User: The target is a DRBM domain-containing protein from Bilateria.

Target sequence: MDIKGALYSVLGKRKFGAPNYDVREERRGNRVNFRCELRVGGFDYVGFGNSKNKKDAQTNAARDFGTYLIREGKINASELPPLGMNGRRCGQWNMEI

Starting antibody Fv, numbered sequentially along each chain (HC and LC): VH: EVQLVESGGGLVQPGGSLRLSCAASGFTLSSYSMVWVRQAPGKGLEWVAFISSDGDNKYYADTMKGRFTISRDNSKNTLYLQMNSLRAEDTAVYYCTRLPTGPDAGEVWGQGTLVTVSS VL: DIQMTQSPSSLSASVGDRVTITCSASSSFAISYWYQQKPGKSPKPWIYRYFFRASGVPSRFSGSGSGTDFTLTISSLQPEDFATYYCQHEGAFTWTFGQGTKVEIK

Structure prediction before any mutation:
């Protein structure tokens, strides 16, 4: 399950608000970037993502918000798939500290 | 205006204790996670401790673990760092910081308080 | 246990030069921040979440990065940019700073 789908599921299971992804295109000459702001009702934290790819911008915003939830103790790291950007296991890089 | 002000630093002998305070003004501390960061003279920045917005989650850098305790009193809008068993290498300027929550609620740093651990 | 390594440790450059500072993380998952610190002052947030300038940061500063490698670029160095710059990783359980890059203006 990808991080967006996993986040949606855990937000529902915990009875938190539904995720709202606001994606905006930024064009600079021949280059296109996508910026994503992820908001969830009941949280002031705004997840951020940026990528040349709209889907990846949303995924990165979900990853950022998931990291916030874990550090605040709102969810356990085991409730989400690895948060690594290149498919590496995110939870393992933090758990050994 | 949004402001963090550290206090409680000073000269202390090795093995001693100090309690640092960080007073927040212009915002409600209970809405934010908070961090202590230190900087030894002429050296770089080093994370010390983290506390979640409700105070239930705390994390420490390995070198401070067991000696330092981060805490908060949200009713007084104040963050604390209790430092015990102080060593010469703990000599530093200590900063409290407010972690950002978004583009309109950015990171805030205090001006720092100096702790000197010397015989 | 994420390590952040900055390069170079120091540099000297002329006004108007393009300056690039790099920061490498030991793990591909890194949310990076940049700070500017002038002597005798507290660090100032400069770039957050890879690319976004903090309020009041001049447009000559830009951040970029992918995977484990992140850069801070000054497109045209100015005298007021004399400072030490730190990268920082913010994880769920730990915060790690690079060792800093001192920028001197000739």

Reply: All structures and binding outcomes here are predictions from modeled antibody–target complexes, not measurements.

User: What does the first round, HC p.Thr101Phe/LC p.Gly91Ser, do?

Reply: Predicted binding is greatly reduced. In CDR-H3, HC Thr101 rests against target Tyr45 and forms a backbone hydrogen bond with target Val46. Phenylalanine loses both and meets target Asp44 as the pose shifts. LC Ser91, in CDR-L3, only grazes the target. The ring may be too bulky to preserve the backbone pairing, though either substitution could be responsible. The starting design remains the reference.

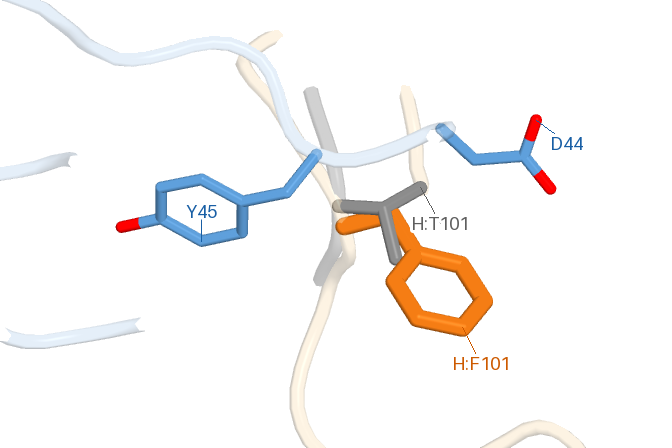
HC p.Thr101Phe beside target Asp44 and Tyr45, with the old side chain gray, the new one orange and target residues blue. These views use one predicted model apiece and draw its polar contacts as dashes; the discussion ignores those that don't recur across predictions.

User: What about HC p.Thr101Leu/LC p.Phe51Ile?

Reply: This pair is expected to help, and both substitutions enter the reference. HC Leu101 keeps threonine's contacts and also reaches target Asp44. With a shift in pose, LC position 51 in CDR-L2 leaves target Asn50 for Arg35 and Phe48 on the target's strands. Both aliphatic side chains plausibly fit more snugly, but their contributions cannot be separated.

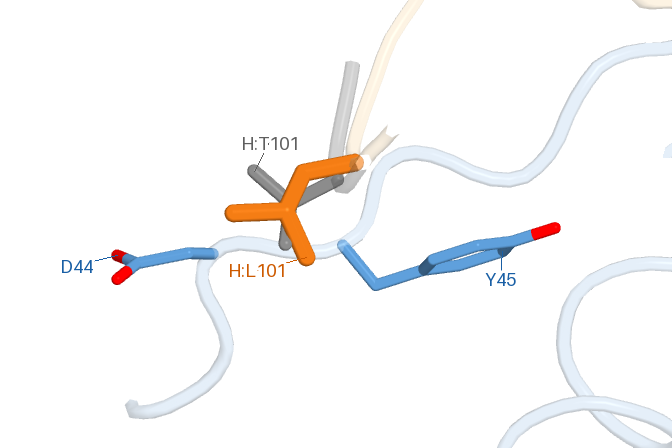
HC p.Thr101Leu with target Asp44 and Tyr45.

User: How does HC p.Tyr59Gly/HC p.Gly102Asp fare?

Reply: It brings a large predicted loss. Glycine removes the CDR-H2 contacts of HC Tyr59 with target Arg71 and Asn94. HC Asp102 places a carboxylate near target Asp44, so charge repulsion or the loss of glycine's flexibility in CDR-H3 may contribute.

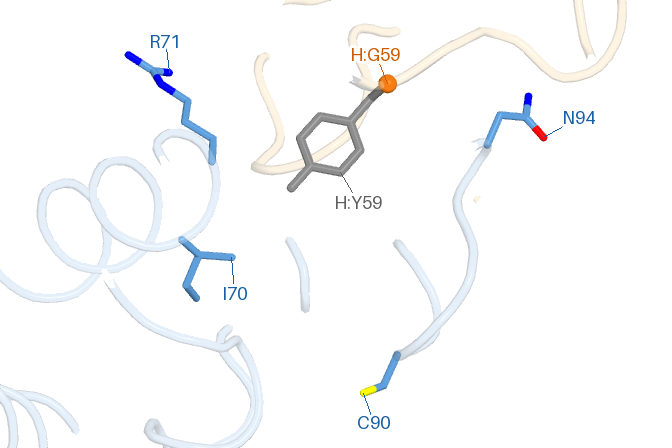
HC p.Tyr59Gly with target Ile70, Arg71, Cys90 and Asn94.

User: And LC p.Phe29Gly/LC p.Ile51Leu?

Reply: Predicted binding is essentially unchanged, so the reference stays. In CDR-L1, LC Phe29 lies against target Asn60, Arg63 and Gly84, whereas glycine makes no lasting contact. LC Leu51 gives up target Arg35 and Phe48. These contacts appear dispensable.

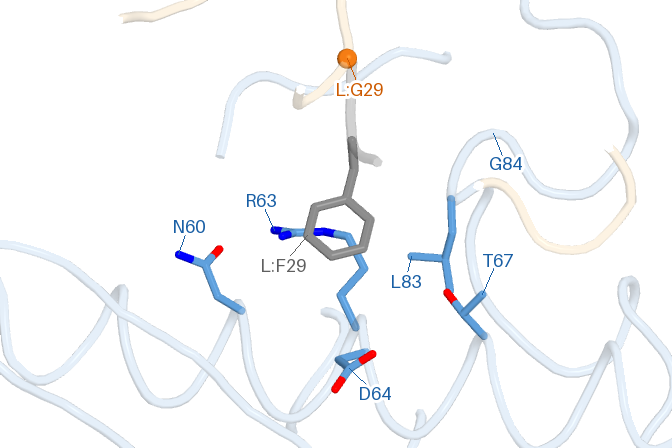
LC p.Phe29Gly near target Asn60, Arg63 and Gly84.

User: What comes of HC p.Ser53Pro/LC p.Ser28Val?

Reply: The pair is expected to hurt. HC Ser53 in CDR-H2 hydrogen-bonds to target Glu72 through both backbone and side chain. Proline has neither an amide hydrogen nor a hydroxyl to offer, which may explain the loss. LC Val28 also trades a backbone bond with target Gly84 for contact with target Arg63.

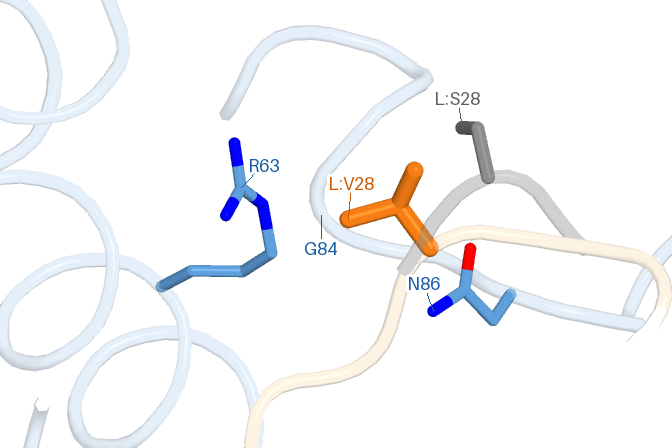
LC p.Ser28Val with target Arg63, Gly84 and Asn86.

User: What happens with HC p.Tyr59Arg/LC p.Tyr50Arg?

Reply: There is no clear predicted change, and neither is kept. HC Arg59 loses hold of the target, while LC position 50 moves from target Phe48 to target Trp93 in a shifted pose. New light-chain contacts near the target's C-terminus may compensate, or HC Tyr59 may matter little, which would implicate HC Asp102 in round three.

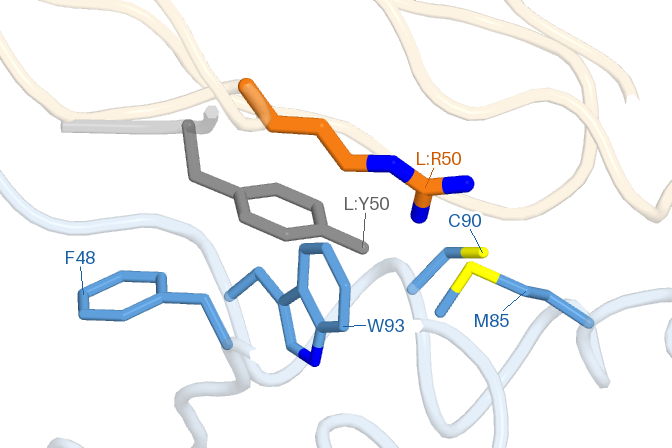
LC p.Tyr50Arg with target Phe48, Met85, Cys90 and Trp93.

User: And HC p.Asp56Thr/HC p.Tyr59Phe?

Reply: Predicted binding stays level, and the reference stands. HC position 56 only skims the target with either residue. HC Phe59 still leans on target Arg71 and exchanges target Asn94 for Trp93 and Met95, suggesting that the tyrosine hydroxyl is unnecessary.

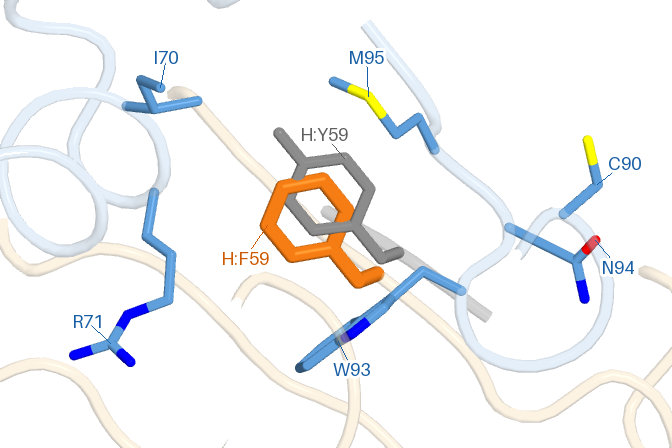
HC p.Tyr59Phe near target Arg71, Trp93, Asn94 and Met95.

User: How about LC p.Phe52Leu/LC p.Ala92Phe?

Reply: The prediction is about the same, so neither carries forward. LC Leu52 retains target Phe48 and adds target Arg35. In CDR-L3, LC Phe92 goes well beyond alanine, contacting target Thr67, Ile70, Leu83, Met85 and Trp93. The contacts do not explain why this extra packing brings no gain.

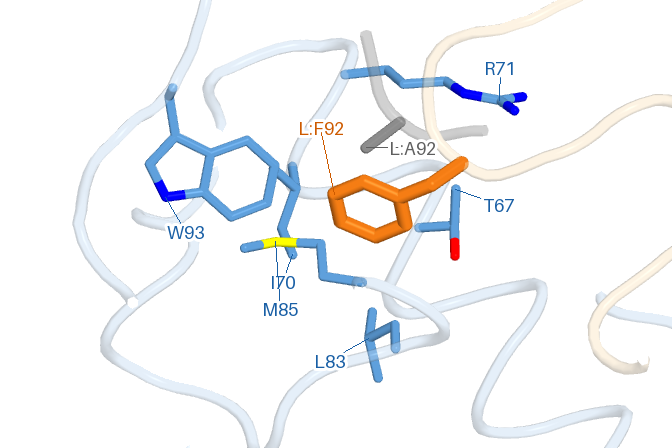
LC p.Ala92Phe among target Thr67, Ile70, Leu83, Met85 and Trp93.

User: What does LC p.Arg49Asn/LC p.Phe93Ile do?

Reply: Predicted binding is reduced, and the antibody adopts a different pose. LC Arg49 in CDR-L2 forms a salt bridge with target Asp64 and a hydrogen bond to the target's Val46 backbone. Short, neutral asparagine makes neither. LC Ile93 also loses the ring's contacts with target Ile70 and Cys90. Losing the arginine is a plausible cause, though it is not isolated.

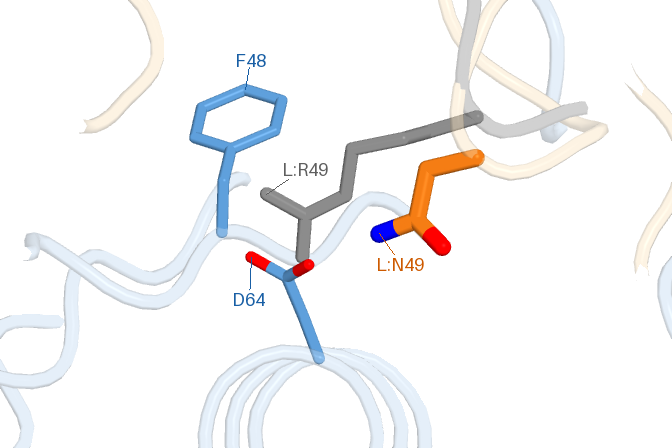
LC p.Arg49Asn with target Phe48 and Asp64, the old binder laid onto the new pose.

User: And HC p.Phe50Leu/HC p.Asn57Tyr?

Reply: This round gives a predicted loss. In CDR-H2, HC Leu50 still touches target Arg71 but offers no aromatic face to its charged group. HC Tyr57 contacts target Glu72, Gly73 and Met95 while forfeiting asparagine's hydrogen bond to the target's Arg71 backbone. The added bulk seems a poor exchange for those specific interactions.

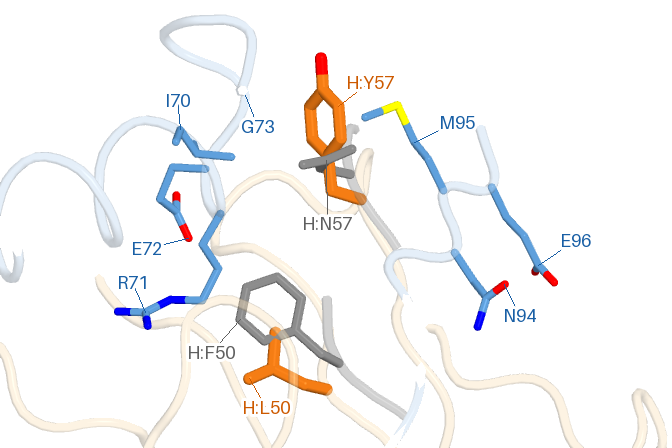
HC p.Phe50Leu/HC p.Asn57Tyr around target Arg71, Glu72, Gly73 and Met95.

User: Where does LC p.Phe29Val/LC p.Glu90Asp land?

Reply: It is predicted to be roughly neutral, leaving the reference in place. LC Val29 falls out of contact, as glycine does. In CDR-L3, the shorter LC Asp90 preserves the salt bridge to target Arg71 without glutamate's packing, which apparently adds little.

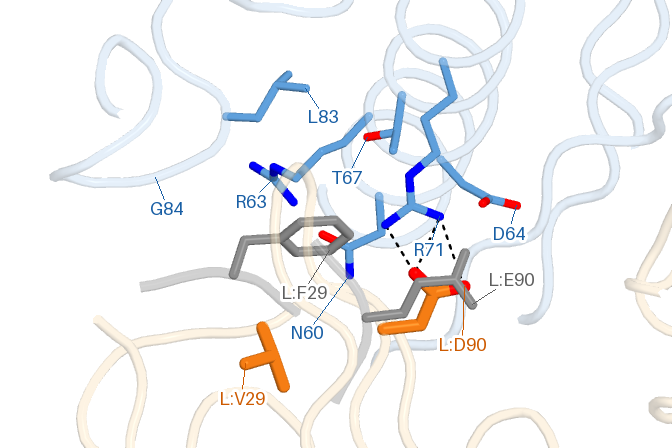
LC p.Phe29Val/LC p.Glu90Asp with target Asn60, Arg63, Arg71 and Gly84.

User: What about HC p.Ser52Tyr/HC p.Leu99Tyr?

Reply: It is expected to hurt badly. In the reference, HC Ser52 sits against target Glu72 and HC Leu99 brushes target Arg71. The variant cannot be placed reliably, so its contacts are unknown. Two large rings may simply crowd this end of the target helix.

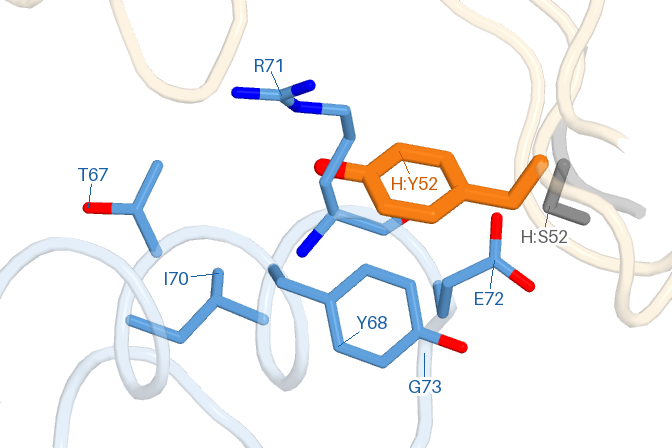
HC p.Ser52Tyr laid onto the reference pose, near target Arg71, Glu72 and Gly73.

User: And HC p.Leu99Met/HC p.Leu101Ala?

Reply: Predicted binding drops. HC Met99 gains contact with target Arg71. HC Ala101 keeps the backbone bond to target Val46 but no longer reaches target Asp44 or Tyr45. This suggests that side-chain packing at HC 101 matters alongside the backbone pairing, although methionine could share the blame.

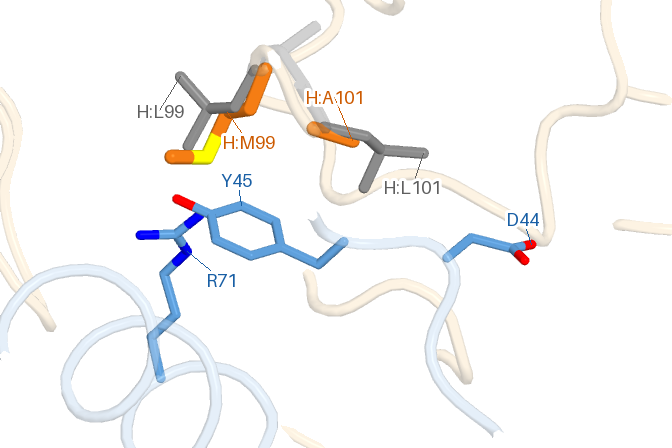
HC p.Leu99Met/HC p.Leu101Ala with target Asp44, Tyr45 and Arg71.

User: How does HC p.Ser53Met/LC p.Thr94Val turn out?

Reply: The predicted loss is large, and no dependable pose emerges. LC Thr94 has no stable target contact to lose, so suspicion falls on HC Ser53. Methionine is larger and, like proline, lacks the hydroxyl that bonds to target Glu72.

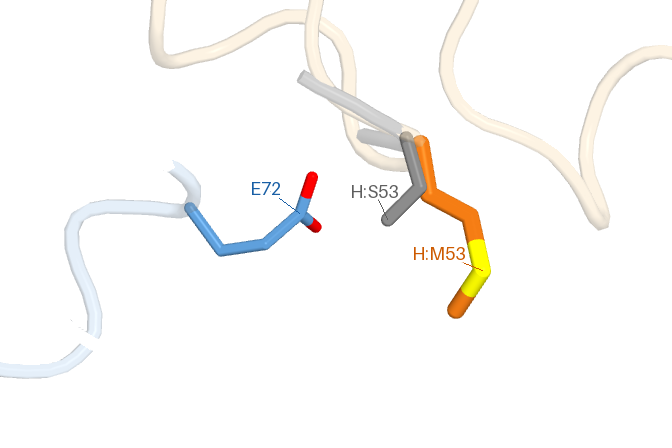
HC p.Ser53Met superimposed on the reference pose beside target Glu72.

User: What of LC p.Ser28Leu/LC p.Ile51Leu?

Reply: Predicted binding hardly moves, and the reference holds. LC Leu28 loses the backbone bond to target Gly84, and LC Leu51 moves from target Arg35 and Phe48 to target Asn50 as the pose shifts. This part of the interface seems to accept several arrangements.

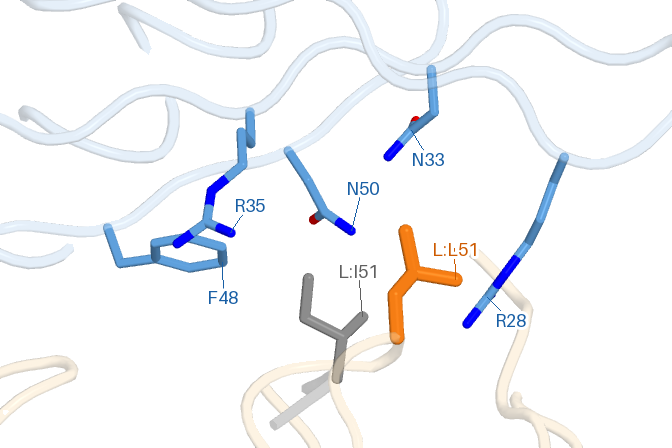
LC p.Ile51Leu near target Arg35, Phe48 and Asn50.

User: And LC p.Phe29Tyr/LC p.Phe93Met?

Reply: No appreciable change is expected, and neither is adopted. In a shifted pose, LC Tyr29 retains only target Arg63, and LC Met93 lets go of target Ile70 and Cys90. Tolerating the loss of LC Phe93 here points toward LC Arg49 as the costlier loss in round nine.

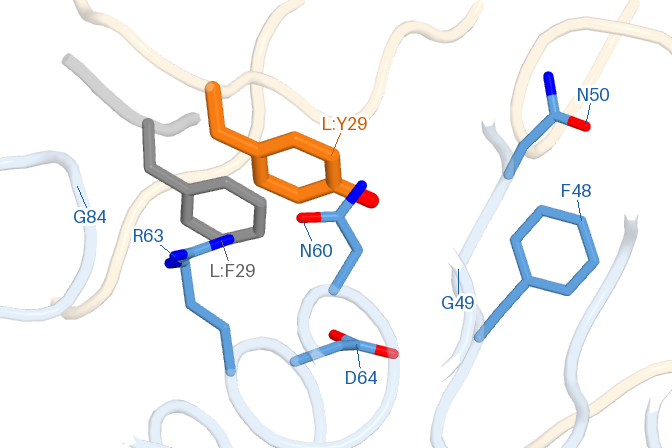
LC p.Phe29Tyr with target Asn60, Arg63 and Gly84.

User: What does LC p.Tyr50Asn/LC p.Glu90Ala do?

Reply: Predicted binding is improved, and this becomes the reference. Where LC Tyr50 rests on target Phe48, LC Asn50 hydrogen-bonds to the target's own Asn50. The pose shifts, bringing framework LC Ser66 against that same residue. LC Ala90 gives up the salt bridge to target Arg71. The new polar contact may outweigh that bridge, or the bridge may barely repay the cost of stripping water from its charges.

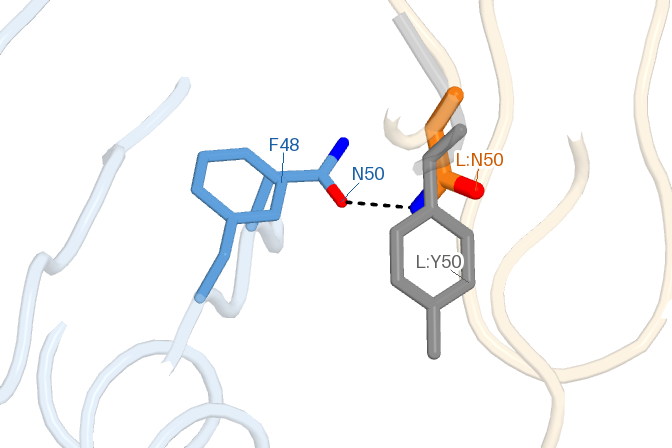
LC p.Tyr50Asn with target Phe48 and Asn50.

User: How about HC p.Leu101Asp/LC p.Arg49Ile?

Reply: Predicted binding falls sharply, with no trustworthy pose. Isoleucine cannot reproduce the salt bridge from LC Arg49 to target Asp64, or its side-chain hydrogen bonding around target Tyr45 and Val46. HC Asp101 would put a negative charge where leucine meets target Asp44. Either could disrupt the interface.

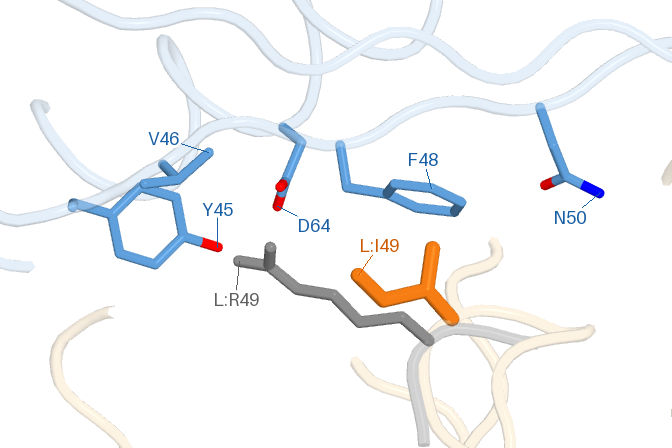
LC p.Arg49Ile laid onto the reference pose, with target Tyr45, Val46, Phe48 and Asp64.

User: Which design is best overall, and what does this target want?

Reply: The round-seventeen design is best, with a large predicted gain over the start. It carries HC p.Thr101Leu/LC p.Tyr50Asn/LC p.Phe51Ile/LC p.Glu90Ala.

Final sequence: VH: EVQLVESGGGLVQPGGSLRLSCAASGFTLSSYSMVWVRQAPGKGLEWVAFISSDGDNKYYADTMKGRFTISRDNSKNTLYLQMNSLRAEDTAVYYCTRLPLGPDAGEVWGQGTLVTVSS VL: DIQMTQSPSSLSASVGDRVTITCSASSSFAISYWYQQKPGKSPKPWIYRNIFRASGVPSRFSGSGSGTDFTLTISSLQPEDFATYYCQHAGAFTWTFGQGTKVEIK

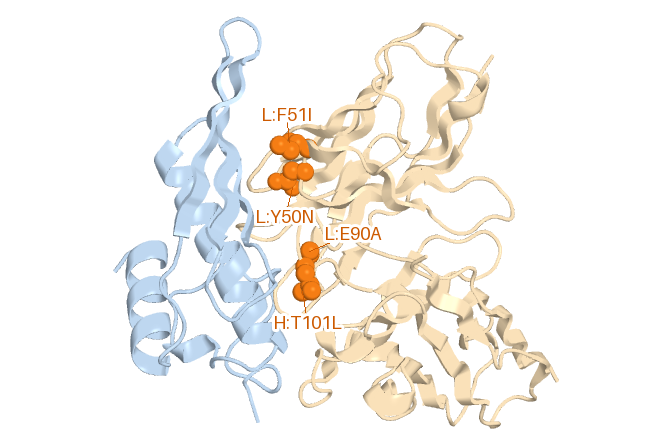
The whole final complex, with the target pale blue, the binder pale orange and side chains that differ from the start as orange spheres.

Because the substitutions come in pairs, individual preferences are inferences. The predictions favor three anchors. At the target's Asp44–Val46 loop, HC 101 does best as leucine, a medium aliphatic residue that packs while preserving the backbone bond. At target Asp64, LC Arg49 supplies reach and positive charge. Around target Arg71 and Glu72, the favored set is small, polar HC Ser33, Ser52, Ser53 and Asn57, with aromatic HC Phe50.

Along the target's strands, the predictions favor polar LC Asn50 and aliphatic LC Ile51, with leucine also tolerated at LC 51. LC 29 accepts varied side chains, and LC 90 need not be acidic. The predictions argue against acidic residues at HC 101 or 102 near target Asp44, a ring or a very small side chain at HC 101, bulk or proline in place of HC Ser52 and Ser53, and removal of LC Arg49.